# Fitting a minibinder to a nematode glucuronosyltransferase

A phenylalanine on a helix of the target, a glucuronosyltransferase from Meloidogyne enterolobii, marks this site, which also takes in a nearby strand and several loops. The starting design is a 63-residue minibinder. Each binding outcome here, like each structure, comes from computation rather than measurement.

Target sequence: MIEHFSVDPNTKFFISHCGQNSLTEAIYAGVPLICIPNMVDQFLNASLVEHLGIGIYVSLVWRDNENKAHRNPNFEVEFINAVAEMFKEGNRYQQAITELRDKILSNYNNGFTAKNVFLQTIKSVVGV

Starting binder: DSFFALVDFEFPDRDAIRELARLIIRALETPLDDETEREIEREFEKFPEENGVPVRIVFLRRR

A model of the two together, with the target as the first chain:
């Protein structure tokens, strides 16, 4: 079941593991993300957020070929820098996520199912 | 499985953001049980007042 959370209209950005539900809710809210992934699907979603330009990927943990977790020693500096980017006036992440949300909502209103619209809109933006 | 933090003012003090980063690290490294999870959630809720940062931080987790 998809959880719904009411978003304060003054929200500047979300900080999230960027699981599928969090990514979906942030996009519908039009609120950019700082993604700090910890699990397989979250790493994919964080890369997608970065590629779409709707947020910043900040690594705390990465996993090697043996699935062993390693701490990013630079996380604090990278996180501080990400927050600073989110507070810059005219930041491109807010514009990009607003445009993506509007495109998804436009396709939804044309009679497609919600899940299909979301996925197909994302695929069209990334060219697949 | 998701965390949300809401930040809604001018750029906060760099030291306060460093403390937020430390809180995030602790949340990710702490073994998850219901009592520990609620304690961490309360720390996120109190963070703006304790660090003098006039923003609202919401920490959302799934069971």
């Amino acid at each position: 079941m998809i959880e719904h959370f009411s978003v304060d209209p003054n929200t500047k950005f979300f900080i999230s593991h960027c699981g599928q539900n969090s990514l979906t809710e942030a996009i519908y809210a039009g609120v950019p993300l700082i993604c700090i992934p910890n699990m397989v699907d979250q790493f994919l979603n964080a890369s997608l957020v970065e590629h779409l330009g709707i947020g910043i990927y900040v690594s705390l943990v990465w996993r090697d070929n043996e699935n062993k977790a390693h701490r990013n020693p630079n996380f604090e500096v990278e996180f501080i820098n990400a927050v600073a980017e989110m507070f810059k006036e005219g930041n491109r992440y807010q514009q990009a996520i607003t445009e993506l949300r509007d495109k998804i909502l436009s396709n939804y209103n044309n009679g497609f199912t919600a899940k299909n619209v979301f996925l197909q809109t994302i695929k069209s933006v990334v060219g697949v | 499985d998701s965390f949300f933090a809401l930040v809604d003012f001018e750029f906060p003090d760099r030291d306060a953001i460093r403390e937020l980063a430390r809180l995030i690290i602790r949340a990710l490294e702490t073994p998850l049980d219901d009592e520990t999870e609620r304690e961490i959630e309360r720390e996120f809720e109190k963070f703006p007042e304790e660090n003098g940062v006039p923003v609202r931080i919401v920490f959302l987790r799934r069971r």

That phenylalanine is target F79. Substitutions always refer to the binder, and each design is compared with the baseline, the best design so far.

## Design 1: R18Y

What happens when tyrosine replaces arginine 18 in the binder's first helix?

Prediction: R18Y is computed to be about neutral, so the baseline stays. The arginine rests against target I80; the tyrosine keeps that contact and adds target E76. Meanwhile binder R22 loses its salt bridge to E76, perhaps offsetting the extra packing.

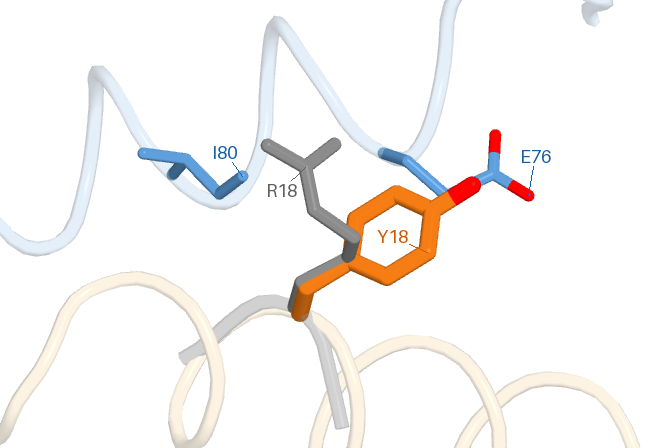
R18Y, with the old side chain in gray, the new one in orange, and target E76 and I80 in blue. In every panel, a dashed line is a polar contact in that particular model; a bond that most other predictions lack is treated as absent in the text.

## Design 2: V7I + E10R + L20Q

How do a larger strand residue, a reversed loop charge and a polar helix residue combine?

Prediction: Predicted affinity is lower, and the binder cannot be placed reliably. In the baseline, binder V7 meets target F13, E10 grazes target F87, and L20 lies against target F79. Putting an amide beside that ring may be costly, but no substitution is tested alone.

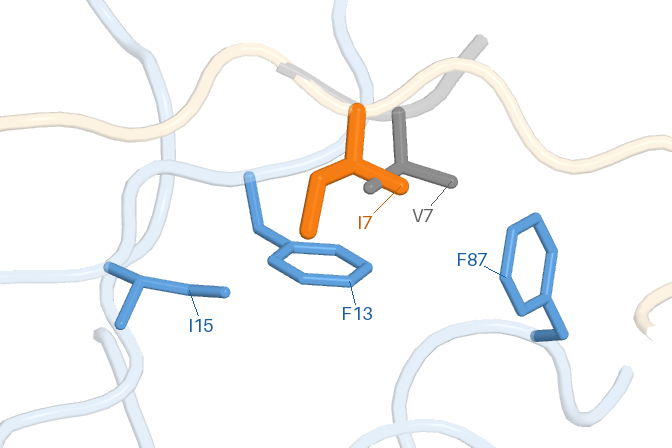
V7I beside target F13, I15 and F87.

## Design 3: I24Q

What does glutamine do in place of isoleucine 24 on the first helix?

Prediction: I24Q is computed to be unfavorable and yields no trustworthy pose. The isoleucine nestles against target I15 and F79, hydrophobic neighbors that probably cannot repay an amide for shedding its water.

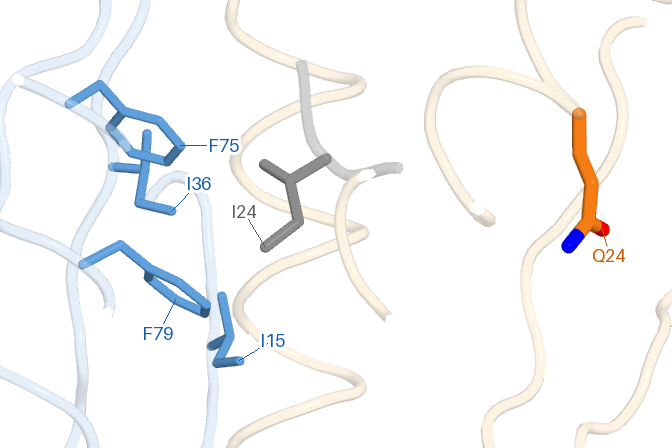
I24Q in an overlay with target I15, I36, F75 and F79.

## Design 4: D1N

Does it matter whether the binder's first side chain is charged?

Prediction: Predicted affinity is about the same with D1N, which is not kept. The aspartate only brushes target H17 and Q42. Asparagine gains a backbone hydrogen bond to H17, which may count for little at a chain end.

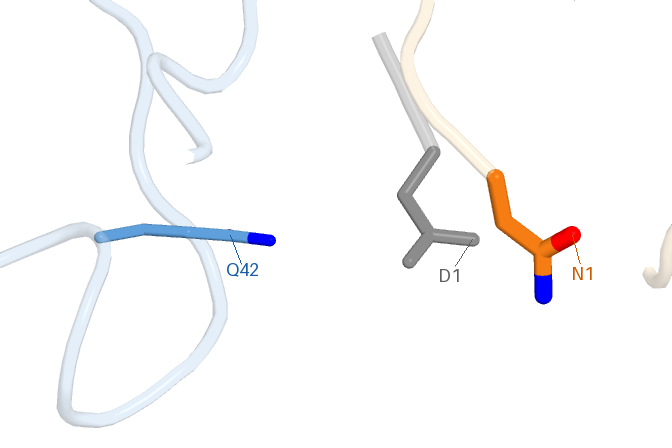
D1N near target Q42.

## Design 5: R22Y

What follows from trading the first helix's arginine 22 for tyrosine?

Prediction: The trade is computed to be neutral and is set aside. A salt bridge to target E76 becomes a packing contact, and binder R56 loses its bridge to target D8. Neither charge pair appears essential.

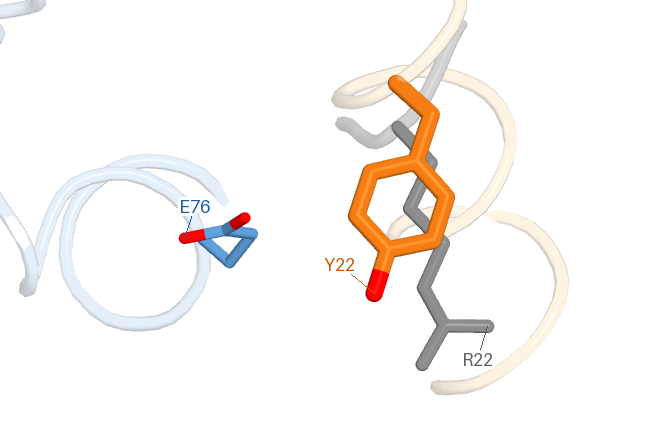
R22Y beside target E76.

## Design 6: A21K

How does the first helix respond to lysine in place of alanine 21?

Prediction: With A21K, predicted affinity is lower and no dependable pose emerges. The alanine's methyl group tucks against target E76 and F79. Lysine could in principle pair with the glutamate, but there is probably too little room.

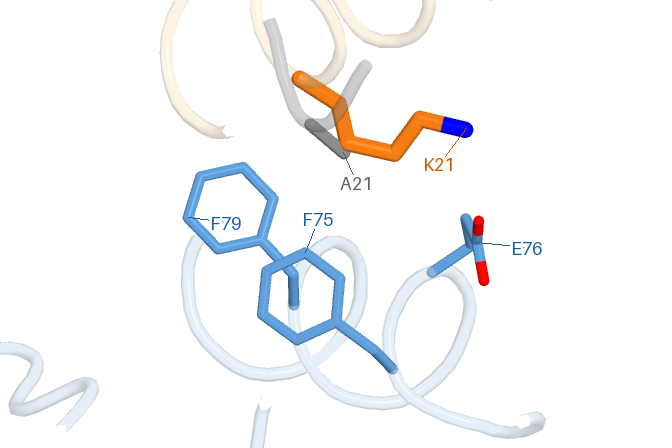
A21K with target F75, E76 and F79.

## Design 7: F4V + D8A + E29F

What comes of shrinking a strand residue while making two acidic residues nonpolar?

Prediction: The combination is computed to be favorable, and all three substitutions enter the baseline. On the first helix, position 29 exchanges a salt bridge with target R71 for packing against target H17, I36, N38 and L60, a partly hydrophobic patch suited to a ring. In the loop, D8A removes a negative charge near the target's own D8, and the alanine meets target F87.

Binder V4 retains the hydrogen bond to target I15, which involves only backbone atoms. Added packing and relieved repulsion are both plausible causes, but the credit cannot be divided.

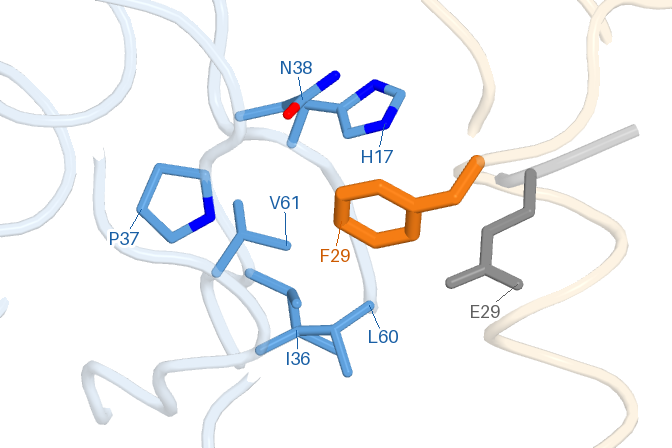
E29F in an overlay with target H17, I36, N38 and L60.

## Design 8: S2N

What changes when serine 2, on the first strand, becomes asparagine?

Prediction: S2N is computed to be unfavorable. The serine has a backbone hydrogen bond to target S16, whereas asparagine merely skims target H17. The larger side chain may fit this end of the strand less well.

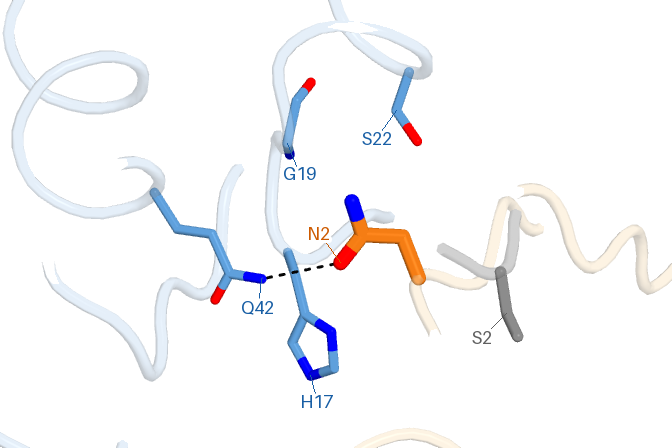
S2N near target H17, G19, S22 and Q42.

## Design 9: F3W

How does tryptophan compare with phenylalanine at position 3 of the same strand?

Prediction: Predicted affinity hardly moves, and F3 stays. Phenylalanine touches target I2, F5, F14, S16 and E25, while tryptophan lies against target S22 and E25. The contacts do not explain why losing hydrophobic partners costs so little.

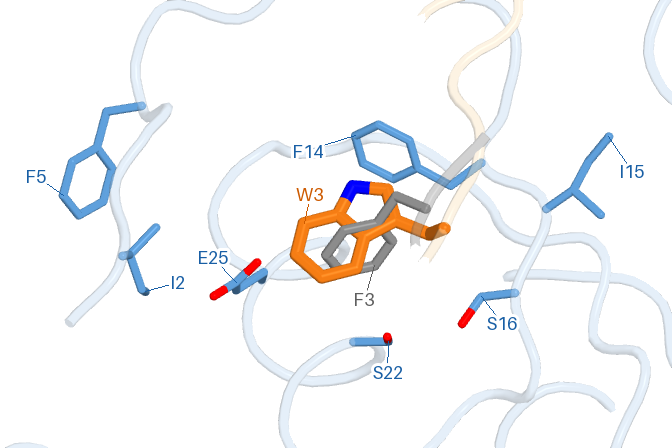
F3W among target F5, F14, S16, S22 and E25.

## Design 10: L60I

Does side-chain branching matter at position 60, on the binder's second strand?

Prediction: L60I is computed to make little difference and is not retained. The baseline leucine is in marginal contact with target I2 and F5. Isoleucine settles against F5, but binder S2 loses its backbone hydrogen bond to target S16.

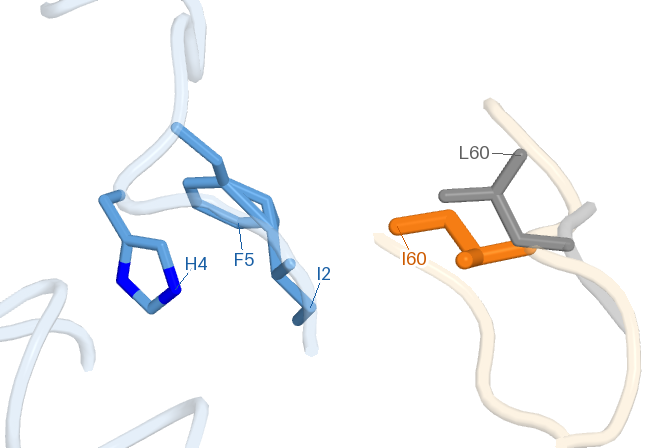
L60I beside target I2, H4 and F5.

## Design 11: A5G + R14K + F29Q

What is the effect of glycine in the first strand, with lysine and glutamine in the first helix?

Prediction: Together they are computed to be unfavorable. Glycine gives up alanine's packing against target F14, while lysine preserves arginine's contact with target I80. Glutamine holds only target L60 of the patch that F29 covers. Either loss of packing could contribute, as could glycine's flexibility.

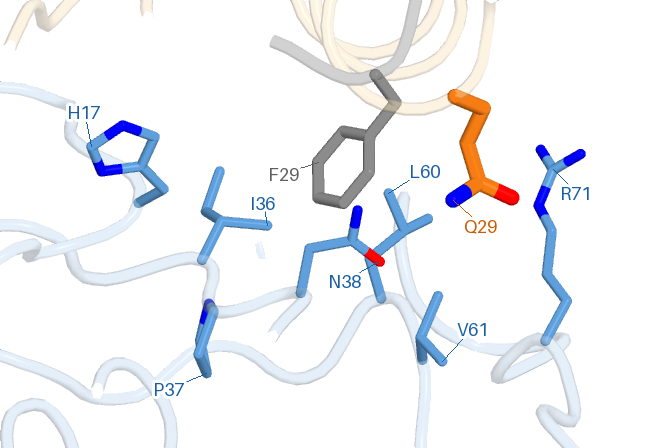
F29Q with target H17, I36, N38, L60 and R71.

## Design 12: A5F

What if the strand's alanine 5 grows into phenylalanine?

Prediction: Predicted affinity is lower for A5F. The ring keeps alanine's contact with target F14 and adds target F5, but binder L28 parts from target S16. The bulk may disturb how the binder sits, although the contacts leave the cause uncertain.

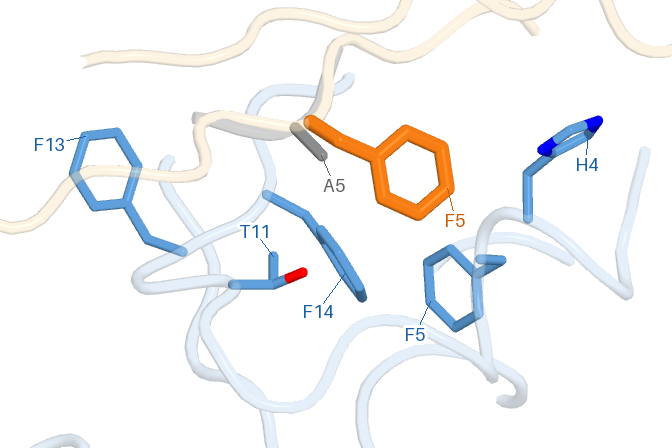
A5F among target H4, F5, T11, F13 and F14.

## Design 13: F11L

How does leucine fare in place of phenylalanine 11, in the loop before the first helix?

Prediction: Predicted affinity is higher, and F11L joins the baseline. Both side chains rest on target V83, A84 and F87, and binder R62 gains contact with target E25. Leucine may fit this hydrophobic surface more comfortably, though its unchanged partners offer no clear explanation.

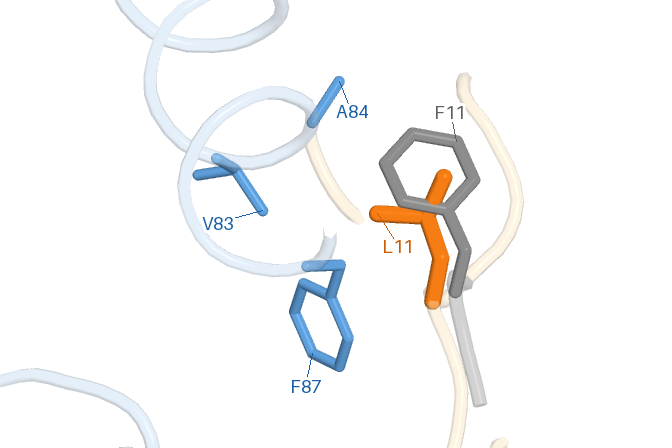
F11L beside target V83, A84 and F87.

## Design 14: S2E

What does glutamate do at position 2 of the first strand?

Prediction: S2E is computed to be unfavorable. In this baseline, serine only brushes target S16 and S22; glutamate does likewise and also grazes target H17. These contacts explain little, but both asparagine and glutamate trail serine, suggesting a preference for a small residue.

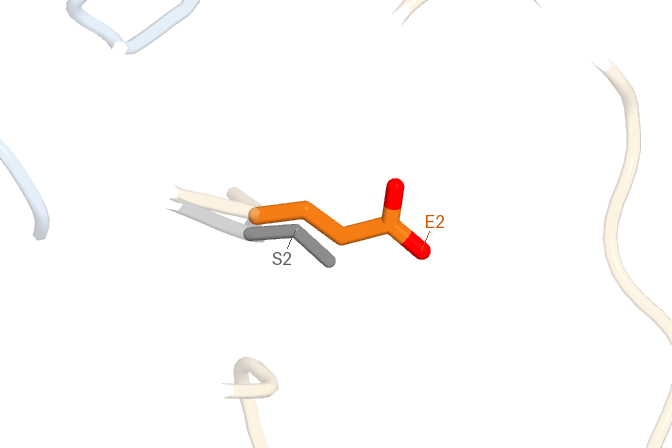
S2E, with no target residue close enough to be drawn.

## Design 15: I24L

How do the isomers isoleucine and leucine compare at helix position 24?

Prediction: Leucine gives lower predicted affinity. It touches target I15 and F79, where the baseline isoleucine packs only against I15, but binder L28 loses contact with target S16. Alongside I24Q, this suggests that shape matters here as well as hydrophobicity.

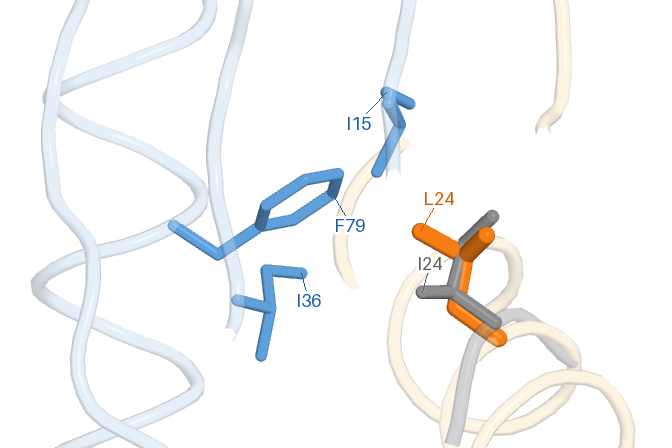
I24L with target I15, I36 and F79.

## Design 16: L28W

What happens when leucine 28, late in the first helix, becomes tryptophan?

Prediction: L28W is computed to be roughly neutral, so leucine remains. Tryptophan keeps contact with target S16 and H17, adds target I36 and L60, and hydrogen bonds to H17 and the backbone of I36. Binder F29, however, loses H17 and I36, so the neighboring rings seem to compete for one surface.

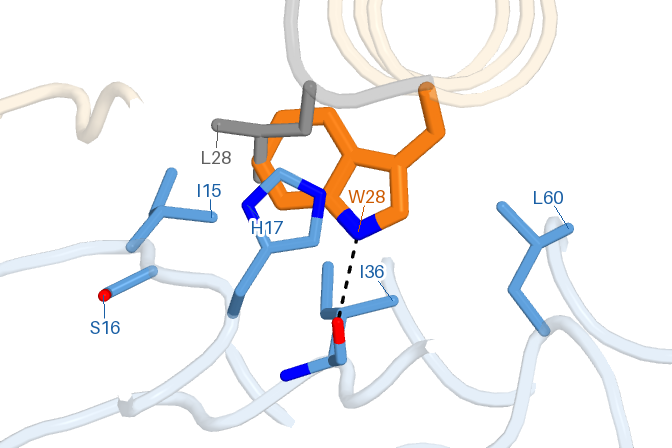
L28W among target I15, S16, H17, I36 and L60.

## Design 17: L11F + A21K + F29Y

What results from restoring the loop phenylalanine while putting lysine and tyrosine in the first helix?

Prediction: Predicted affinity is far lower, with no reliable placement of the binder. In the baseline, binder L11 meets target V83, A84 and F87, A21 meets target F79, and F29 covers the patch around target I36. L11F reverses a predicted gain and A21K is computed to be unfavorable alone, so both probably contribute. The tyrosine's effect is unknown.

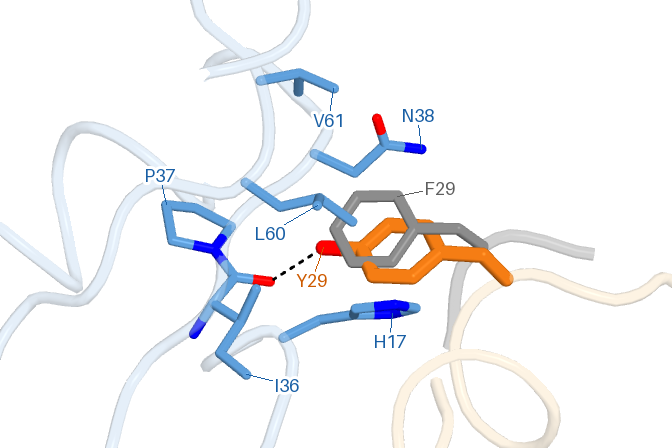
F29Y with target H17, I36, N38 and L60.

## Design 18: F9G

What does replacing the loop's phenylalanine 9 with glycine do?

Prediction: F9G is computed to be favorable and becomes the baseline. Phenylalanine leans on target N10, whereas glycine only skims target N10, K12 and F87. The pose shifts: binder F3 trades packing against target F14 and S16 for a backbone hydrogen bond to S16, and binder V4 gains target F5 and F14. Glycine's flexibility may let the strand reseat itself.

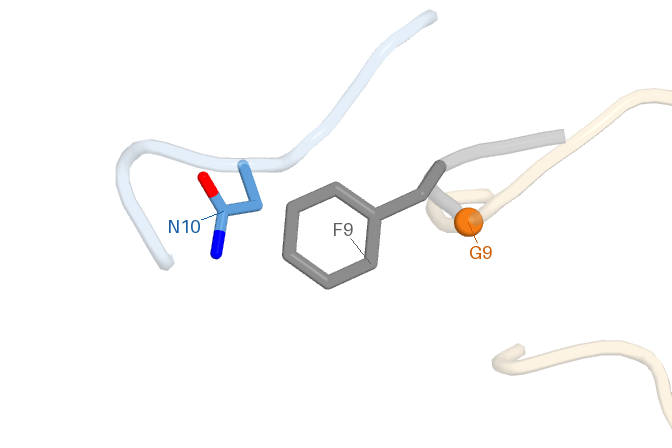
F9G near target N10.

## The resulting binder

Design 18 is the best overall, carrying F4V + D8A + F9G + F11L + E29F. Its predicted affinity is far higher than the starting design's, and its interface is modelled with confidence.

Final binder: DSFVALVAGELPDRDAIRELARLIIRALFTPLDDETEREIEREFEKFPEENGVPVRIVFLRRR

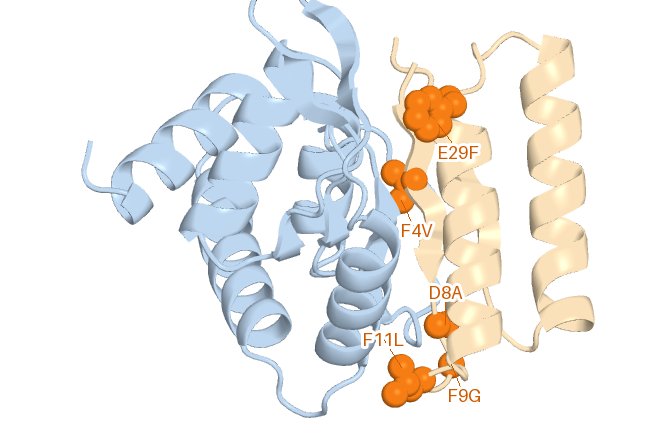
The whole final complex, with the target in pale blue, the binder in pale orange, and side chains that differ from the start as orange spheres.

## What this target wants from a binder

The predictions favor a binder strand paired with the target's strand, through backbone hydrogen bonds from binder F3, A5 and V7 to target K12, F13, I15 and S16. Nonpolar binder V4 and L6 cover target F5 and F14, and the second strand adds packing against F5. Serine is preferred to the larger residues tried at binder position 2, and alanine to phenylalanine at 5. In the following loop, the predictions favor glycine at 9 and leucine at 11, the latter facing target A84 and F87.

On the first helix, they favor a hydrophobic face: binder I17, L20 and a small A21 around target F79, isoleucine at 24 against target I15, and L28 against target H17 and I36. Binder F29, which ends up against target L60 and V61, and the uncharged A8 are supported only as part of a combination.

The substitutions to avoid, by these predictions, are lysine at 21, glutamine or leucine at 24, and added bulk at 2 or 5. Larger rings at 3 and 28, or tyrosines at 18 and 22, bring no computed gain. A new contact is best judged alongside what the rest of the binder gives up for it.